# A helical minibinder against dihydroneopterin aldolase

Target, dihydroneopterin aldolase from Pseudomonadota: MDIIFLREVRADTVIGVYDWERKAAQTIEIDLEIGIPSDTPCHSDDIGDTIHYGVVVERLRQSLEEQHFLLLEALAEHIAQMVREEFGAPWVRVAVTKLGILPGVKRVGVQIERGHRPN

Starting binder, 84 residues: SPEEREKLRAYIDRVGHRQARFLVRKTPPGDREEARRRFFRSLVRLMLPVLGPEPGESAEEFERELRRRAERVWDRAEREVAAE

Folding the sequences together gives this model.
């Protein structure tokens, strides 16, 4: 299966359960891997046969402005659902990372995988 | 080029169409007007940074056309979900 990947995508959103987190946006990092539905794009060179990563980034940032989450797991689930439902991706892996949130821990996050990974 | 722009516009319409179908399926009929309005704003906001107005097209004309497209996308999604 061919994969489109996006690494270290920065996005601003309200995330977390603490009062200070509810009142101001944080910059988070998103890593995203998206399975391509078929190998047709490799043969056709047609934008209609693939997933346009530029549109994914725009939709991703927009969606996190429109809806805020308490838990990283819920935010990651939202991203996975958005990519699978809106872009028709059969499989996706999502990692969401907060930076510098704990003393001595530079990065804290969750990683999820959703959908069916074709052979 | 005008051809590339139209292909990208059609791609974004397909993304919006999938989004609209999802929203229609999960939204009770009594709440769909609200979901429809939010969808219009969402799709227009998605198109603006990706497409932009053509040379000689005013921002007002461009946004009006985007809204008409979003309305057609939603109406099609409603018909399709209703036929399921």
């Amino acid at each position: 299966m061919d994969i489109i990947f996006l690494r270290e995508v920065r996005a601003d959103t309200v995330i977390g359960v603490y009062d200070w987190e509810r009142k101001a946006a944080q910059t988070i990092e998103i890593d995203l891997e998206i399975g391509i539905p078929s190998d047709t794009p490799c043969h056709s060179d047609d934008i209609g046969d693939t997933i346009h990563y530029g549109v994914v980034v725009e939709r991703l940032r927009q969606s996190l402005e429109e809806q805020h989450f308490l838990l990283l797991e819920a935010l990651a689930e939202h991203i996975a659902q958005m990519v699978r439902e809106e872009f028709g991706a059969p499989w996706v892996r999502v990692a969401v990372t907060k930076l510098g949130i704990l003393p001595g821990v530079k990065r804290v996050g969750v990683q999820i995988e959703r959908g069916h990974r074709p052979n | 080029s005008p051809e590339e722009r139209e292909k990208l516009r059609a791609y974004i319409d397909r993304v919006g169409h999938r989004q609209a179908r999802f929203l229609v399926r999960k939204t009770p009929p009594g709440d769909r007007e609200e979901a429809r309005r939010r969808f219009f704003r969402s799709l227009v906001r998605l198109m603006l940074p990706v497409l932009g107005p053509e040379p000689g097209e005013s921002a007002e004309e461009f946004e009006r056309e985007l809204r008409r497209r979003a309305e057609r996308v939603w109406d099609r999604a409603e018909r399709e979900v209703a036929a399921e």

The site on the target combined a loop running from Asp46 to His52, a helix carrying Val55, Glu58, Arg59, Gln62, Glu65 and Glu66, and an acidic helix end at Glu85 and Glu86, followed by Phe87. The binder's first helix lay across the loop and the acidic end, while its second followed the helix bearing Gln62.

All structures and outcomes were computed, with each effect judged by comparing predicted interfaces, and nothing was measured. Each step made one or two replacements in the parent, the best design up to that point.

## The polar edges and the His52 loop

Step 1 paired R18S with S42Q and was predicted to diminish binding. In the parent, the binder's Arg18 had rested against the target's Glu85, Glu86 and Phe87, and Ser42 had hydrogen-bonded to the target's Gln62. The variant could not be placed reliably on the target, and neither replacement could be singled out.

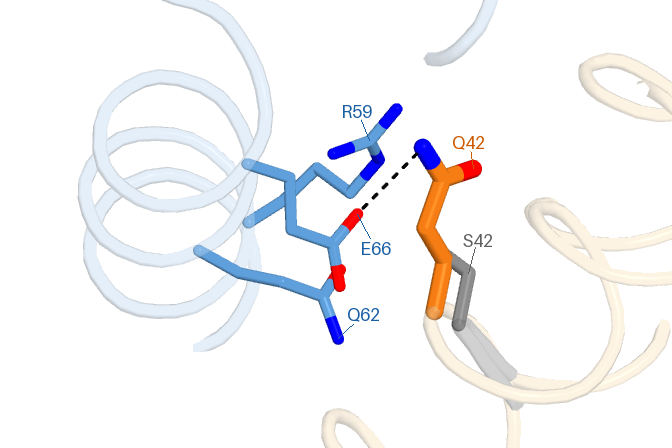
S42Q near the target's Arg59, Gln62 and Glu66, with the old side chain gray, the new one orange and target residues blue. Here and below, any dashes link polar atoms that lie close in one sampled model; only those that persist from model to model count as bonds in the text.

In step 2, Y11L alone diminished predicted binding. The binder's Tyr11 had lain against the target's Ile51, His52 and Val55 and hydrogen-bonded to the His52 backbone. With leucine, the binder's position became uncertain. Leucine has neither the ring nor the hydroxyl, so tyrosine may have anchored the helix through both.

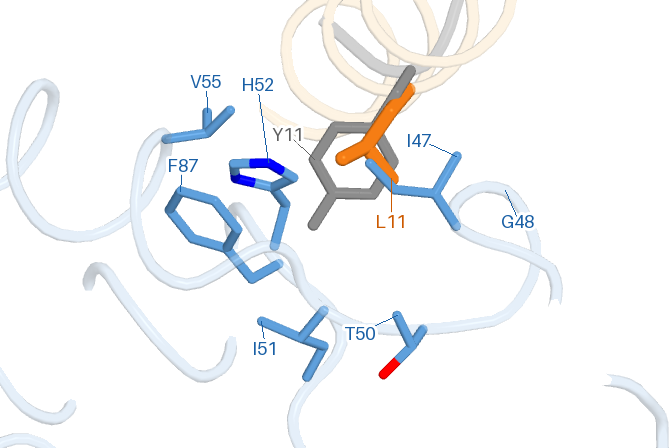
Y11L beside the target's Ile51, His52, Val55 and Phe87.

## Around Glu86 and Val55

Q19M and F40L, made together in step 3, were predicted to boost binding greatly, and this design became the parent. The binder's Met19 leaned on the target's Glu86 as glutamine had, while position 40 made no consistent target contact with either side chain. Binder Ser42 also shifted a hydrogen bond from the target's Gln62 to Glu66. Methionine might have covered the carbon stem of Glu86 better, or Leu40 might have settled the binder's fold, but the contacts did not account for so large a gain.

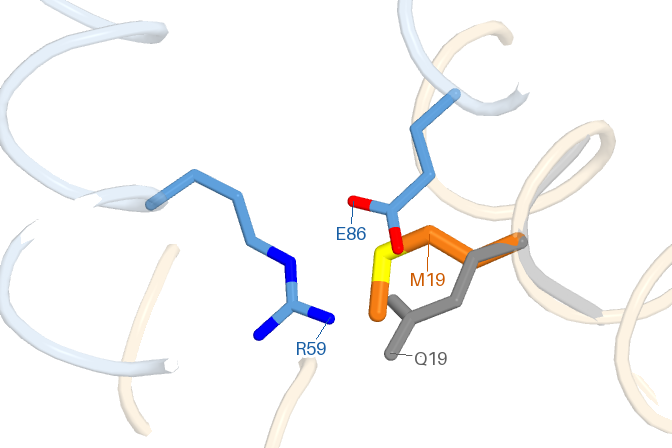
Q19M with the target's Arg59 and Glu86.

Step 4 combined R14K and L46V, which diminished predicted binding. The binder's Lys14 formed a hydrogen bond to the backbone of target Gly48, a residue arginine had only grazed. Binder Val46 still met the target's Glu58 and Arg59 but no longer reached Val55. Losing that nonpolar contact plausibly outweighed the new bond.

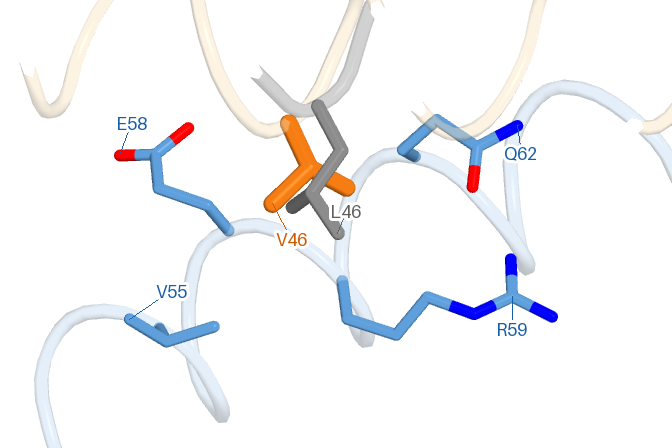
L46V facing the target's Val55, Glu58, Arg59 and Gln62.

A boost in binding was predicted for step 5, F22R with V50M, and both were carried forward. The binder's Arg22 kept phenylalanine's contacts with the target's Gln81 and Glu85 and added salt bridges to Glu85 and Glu86. Binder Met50 reached the target's Val55, whereas valine had touched only Glu58. Binder Arg18, meanwhile, came away from the target's Phe87. Both replacements made chemical sense, one pairing charges and the other extending nonpolar cover, though their shares were not separated.

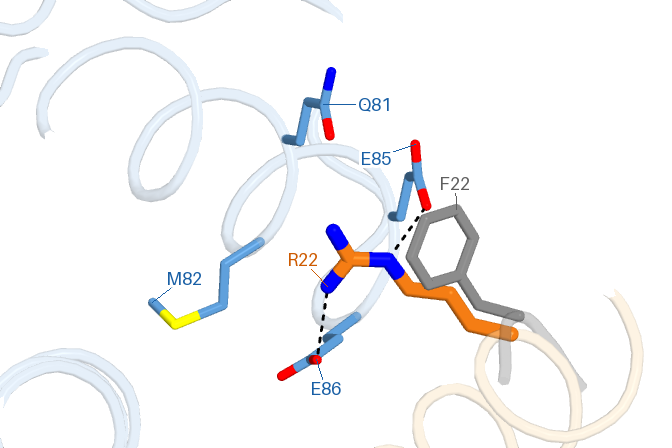
F22R among the target's Gln81, Met82, Glu85 and Glu86.

R18T, in step 6, was predicted to diminish binding sharply. Both arginine and threonine touched the target's Glu86, so the contacts alone offered no explanation. Removing a positive charge near an acidic patch may have mattered, as may the poorer helix-forming tendency of threonine.

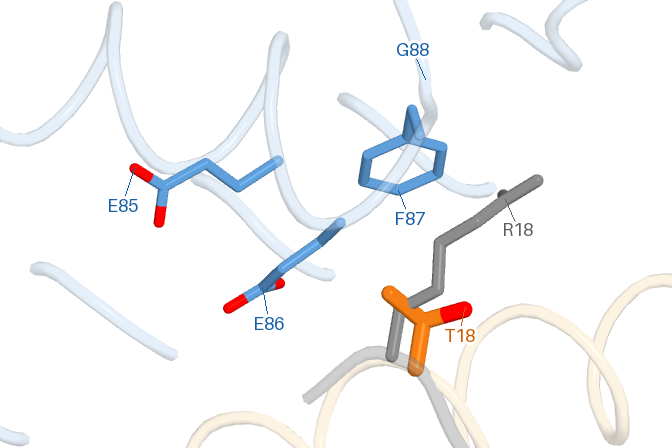
R18T near the target's Glu85, Glu86, Phe87 and Gly88.

Step 7 introduced I12E, and predicted binding diminished. The binder's Ile12 had rested on the target's Val55, while glutamate found no lasting partner. A carboxylate is costly to remove from water and was probably ill suited to this nonpolar spot.

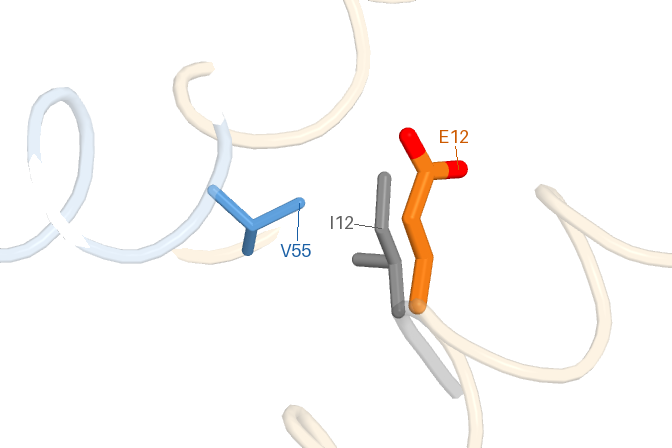
I12E next to the target's Val55.

Y11V and L43A together were predicted to diminish binding in step 8. The binder's Val11 merely brushed the target's Ile47, Gly48 and His52, giving up tyrosine's backbone hydrogen bond and close fit against His52, Val55 and Phe87. On target Val55, binder Val15 gained a contact and Ile12 lost one. Position 43 had no stable target contact before or after, so tyrosine's loss was the likelier cause, although an effect on the fold remained possible.

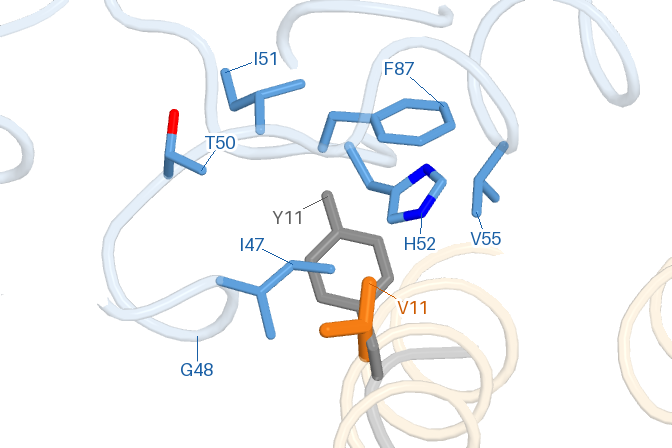
Y11V beside the target's Ile47, Gly48, His52, Val55 and Phe87.

## The Gln62 helix and the acidic patch

Step 9 tested S42Q alone, which left predicted binding essentially unchanged, and the parent was kept. Like serine, the binder's Gln42 made a backbone hydrogen bond to the target's Gln62 and another hydrogen bond to Glu66. It also lay against both residues, while binder Ile12 slipped off target Val55. This tolerance pointed toward R18S as the trouble in step 1, though the parents differed.

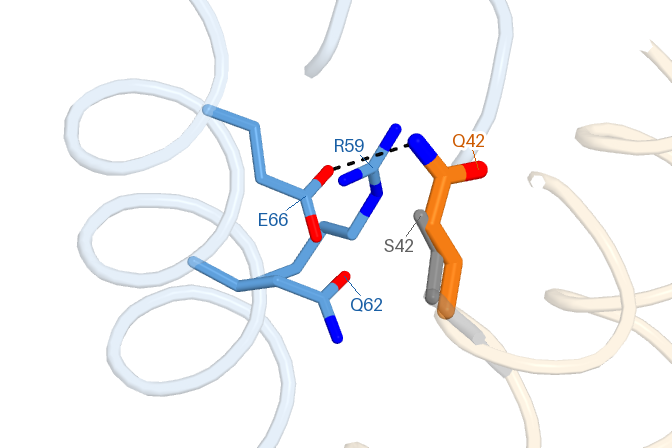
S42Q with the target's Arg59, Gln62 and Glu66.

In step 10, R22N with L43Y was predicted to diminish binding. The binder's short, neutral Asn22 scarcely reached the target's Glu85 and Glu86, and both salt bridges and the Gln81 contact disappeared. Binder Tyr43, like leucine, did not engage the target consistently. The lost charge pairing was the most evident explanation, and a new hydrogen bond from binder Arg18 to the target's Glu86 backbone apparently did not compensate.

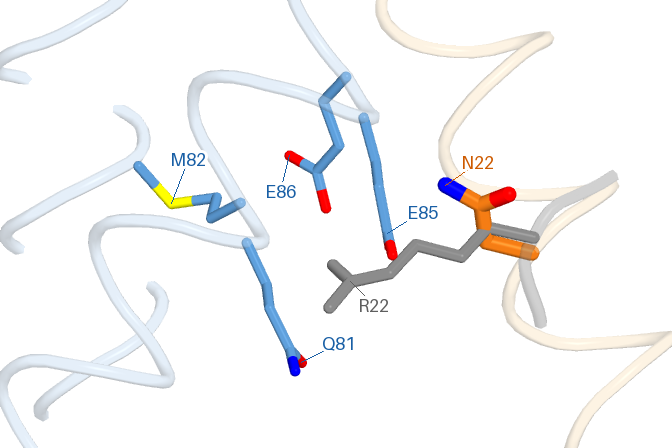
R22N among the target's Gln81, Met82, Glu85 and Glu86.

Step 11, Y11L with R22Q, diminished predicted binding. The binder's Leu11 kept contact with the target's His52 and Val55 but lost Phe87 and the backbone hydrogen bond. Binder Gln22 touched the target's Glu85 and hydrogen-bonded to its backbone, yet could form no salt bridge. Since Y11L had already been unfavorable alone, the cost of glutamine remained uncertain.

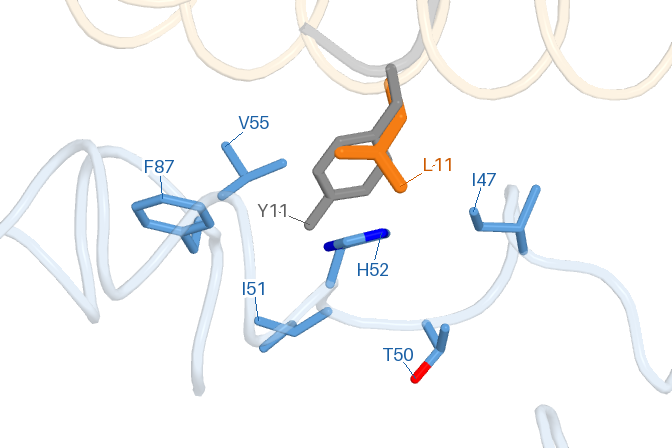
Y11L near the target's Ile51, His52, Val55 and Phe87.

## The face around Glu58 and Arg59

L8Y and L46S, in step 12, were predicted to diminish binding severely. The binder's Tyr8 extended leucine's contact with the target's His52 to Ile47 and Val55, but binder Tyr11 lost its own hold on Val55. Binder Ser46 only skimmed the target's Glu58 and Gln62, where leucine had covered Val55, Glu58 and Arg59. The small polar side chain probably left a gap, though crowding by Tyr8 could have contributed.

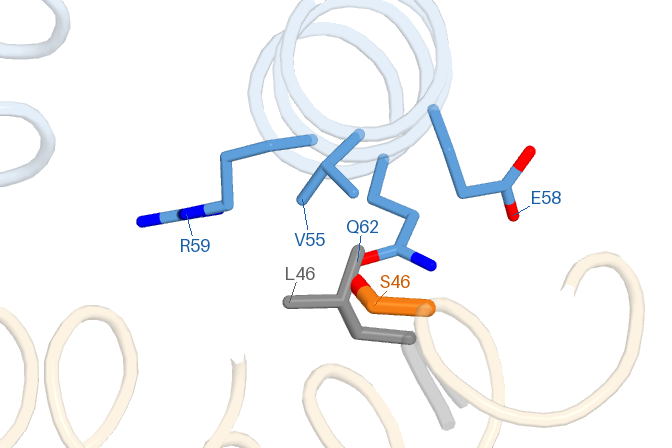
L46S facing the target's Val55, Glu58, Arg59 and Gln62.

Predicted binding diminished with M19H in step 13. The binder's His19 touched the target's Arg59 and Glu86, as methionine did in this parent, and added a hydrogen bond to Arg59. Elsewhere, binder Met50 gained target Gly54 and binder Ile12 lost target Val55. A flexible, nonpolar chain may have fitted between the two charged residues better than a rigid, polar ring, even one offering an extra bond.

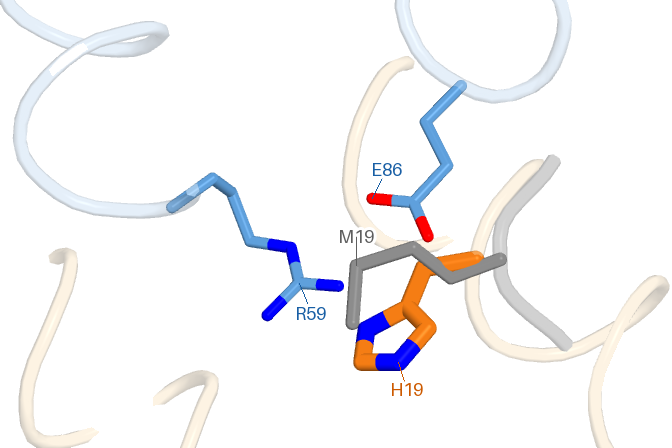
M19H with the target's Arg59 and Glu86.

Step 14 made P49A, which was predicted to boost binding and gave a new parent. The binder's Ala49 sat against the target's Glu58 just as proline had, so the differences lay nearby. Binder Arg45 came against the target's Gln62 and made a backbone hydrogen bond to it, Ser42 lost such a bond, and Met50 reached target Gly54. Proline lacks the backbone NH that helices use, and removing it may have let the second helix seat more closely.

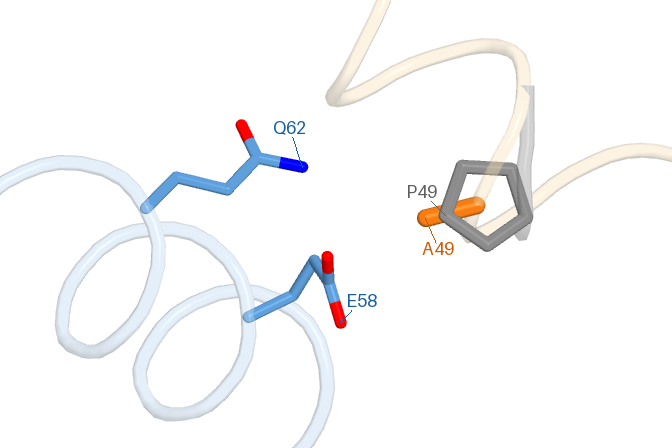
P49A beside the target's Glu58 and Gln62.

For V15Y with L46N, step 15, binding was predicted to diminish greatly. The binder's Tyr15 kept valine's contact with the target's Phe87 and added packing and a hydrogen bond at Glu86. However, binder Arg18, Met19 and Arg22 lost contact with the target's Glu86, Arg59 and Gln81, respectively, and binder Asn46 no longer reached Arg59. New polar bonds from binder Ser42 and Arg45 did not rescue the design. The bulky ring may have displaced its neighbors, and asparagine was probably a poor stand-in for leucine.

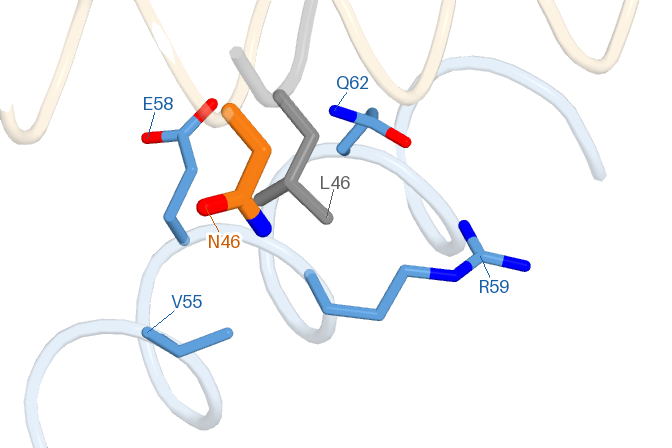
L46N facing the target's Val55, Glu58, Arg59 and Gln62.

## The loop edge at Asp46

K7M, in step 16, made no appreciable difference to predicted binding, so the parent stayed. The binder's Lys7 had formed a salt bridge with the target's Asp46, whereas methionine lay against Ile47. The two interactions appeared to be worth about the same at this edge.

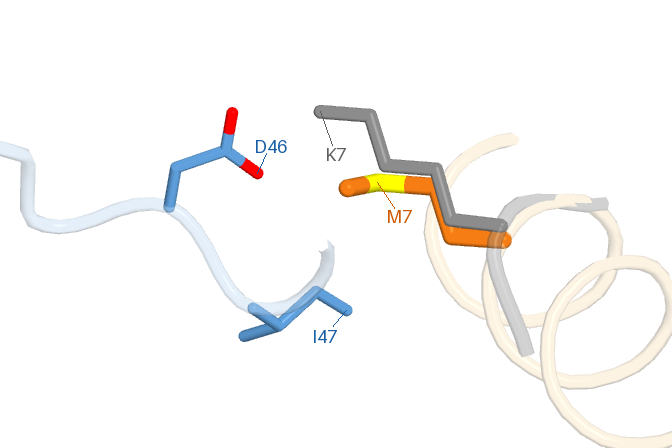
K7M near the target's Asp46 and Ile47.

## The resulting interface

The best design came from step 14 and carried Q19M, F22R, F40L, P49A and V50M. Its interface was modelled with confidence, and it was predicted to bind far better than the starting design.

Final binder: SPEEREKLRAYIDRVGHRMARRLVRKTPPGDREEARRRFLRSLVRLMLAMLGPEPGESAEEFERELRRRAERVWDRAEREVAAE

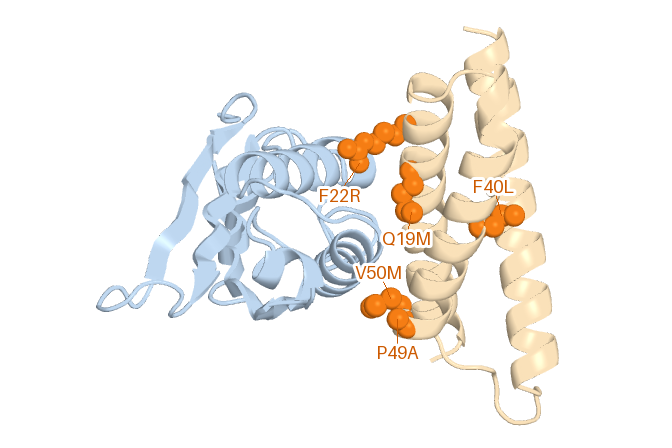
The whole final complex, with the target pale blue, the binder pale orange and side chains that differ from the start as orange spheres.

The predictions favored nonpolar cover around the target's Val55, supplied by binder Ile12, Leu46 and Met50, together with tyrosine at binder position 11 to meet the His52 backbone and Phe87. Near the target's Glu85 and Glu86, they favored long, positive side chains at binder positions 18 and 22, with methionine at 19 spanning Arg59 and Glu86. Alanine was preferred to proline at binder position 49, while 7 and 42 each tolerated an alternative.

The predictions argued against an acid at binder position 12, histidine at 19, and smaller side chains at 11 or 18. Designs with shorter residues at 46, neutral amides at 22 or tyrosine at 8 or 15 also fared worse, although those replacements were only tested in pairs. An added hydrogen bond repeatedly failed to improve predicted binding when existing packing or charge pairing was lost.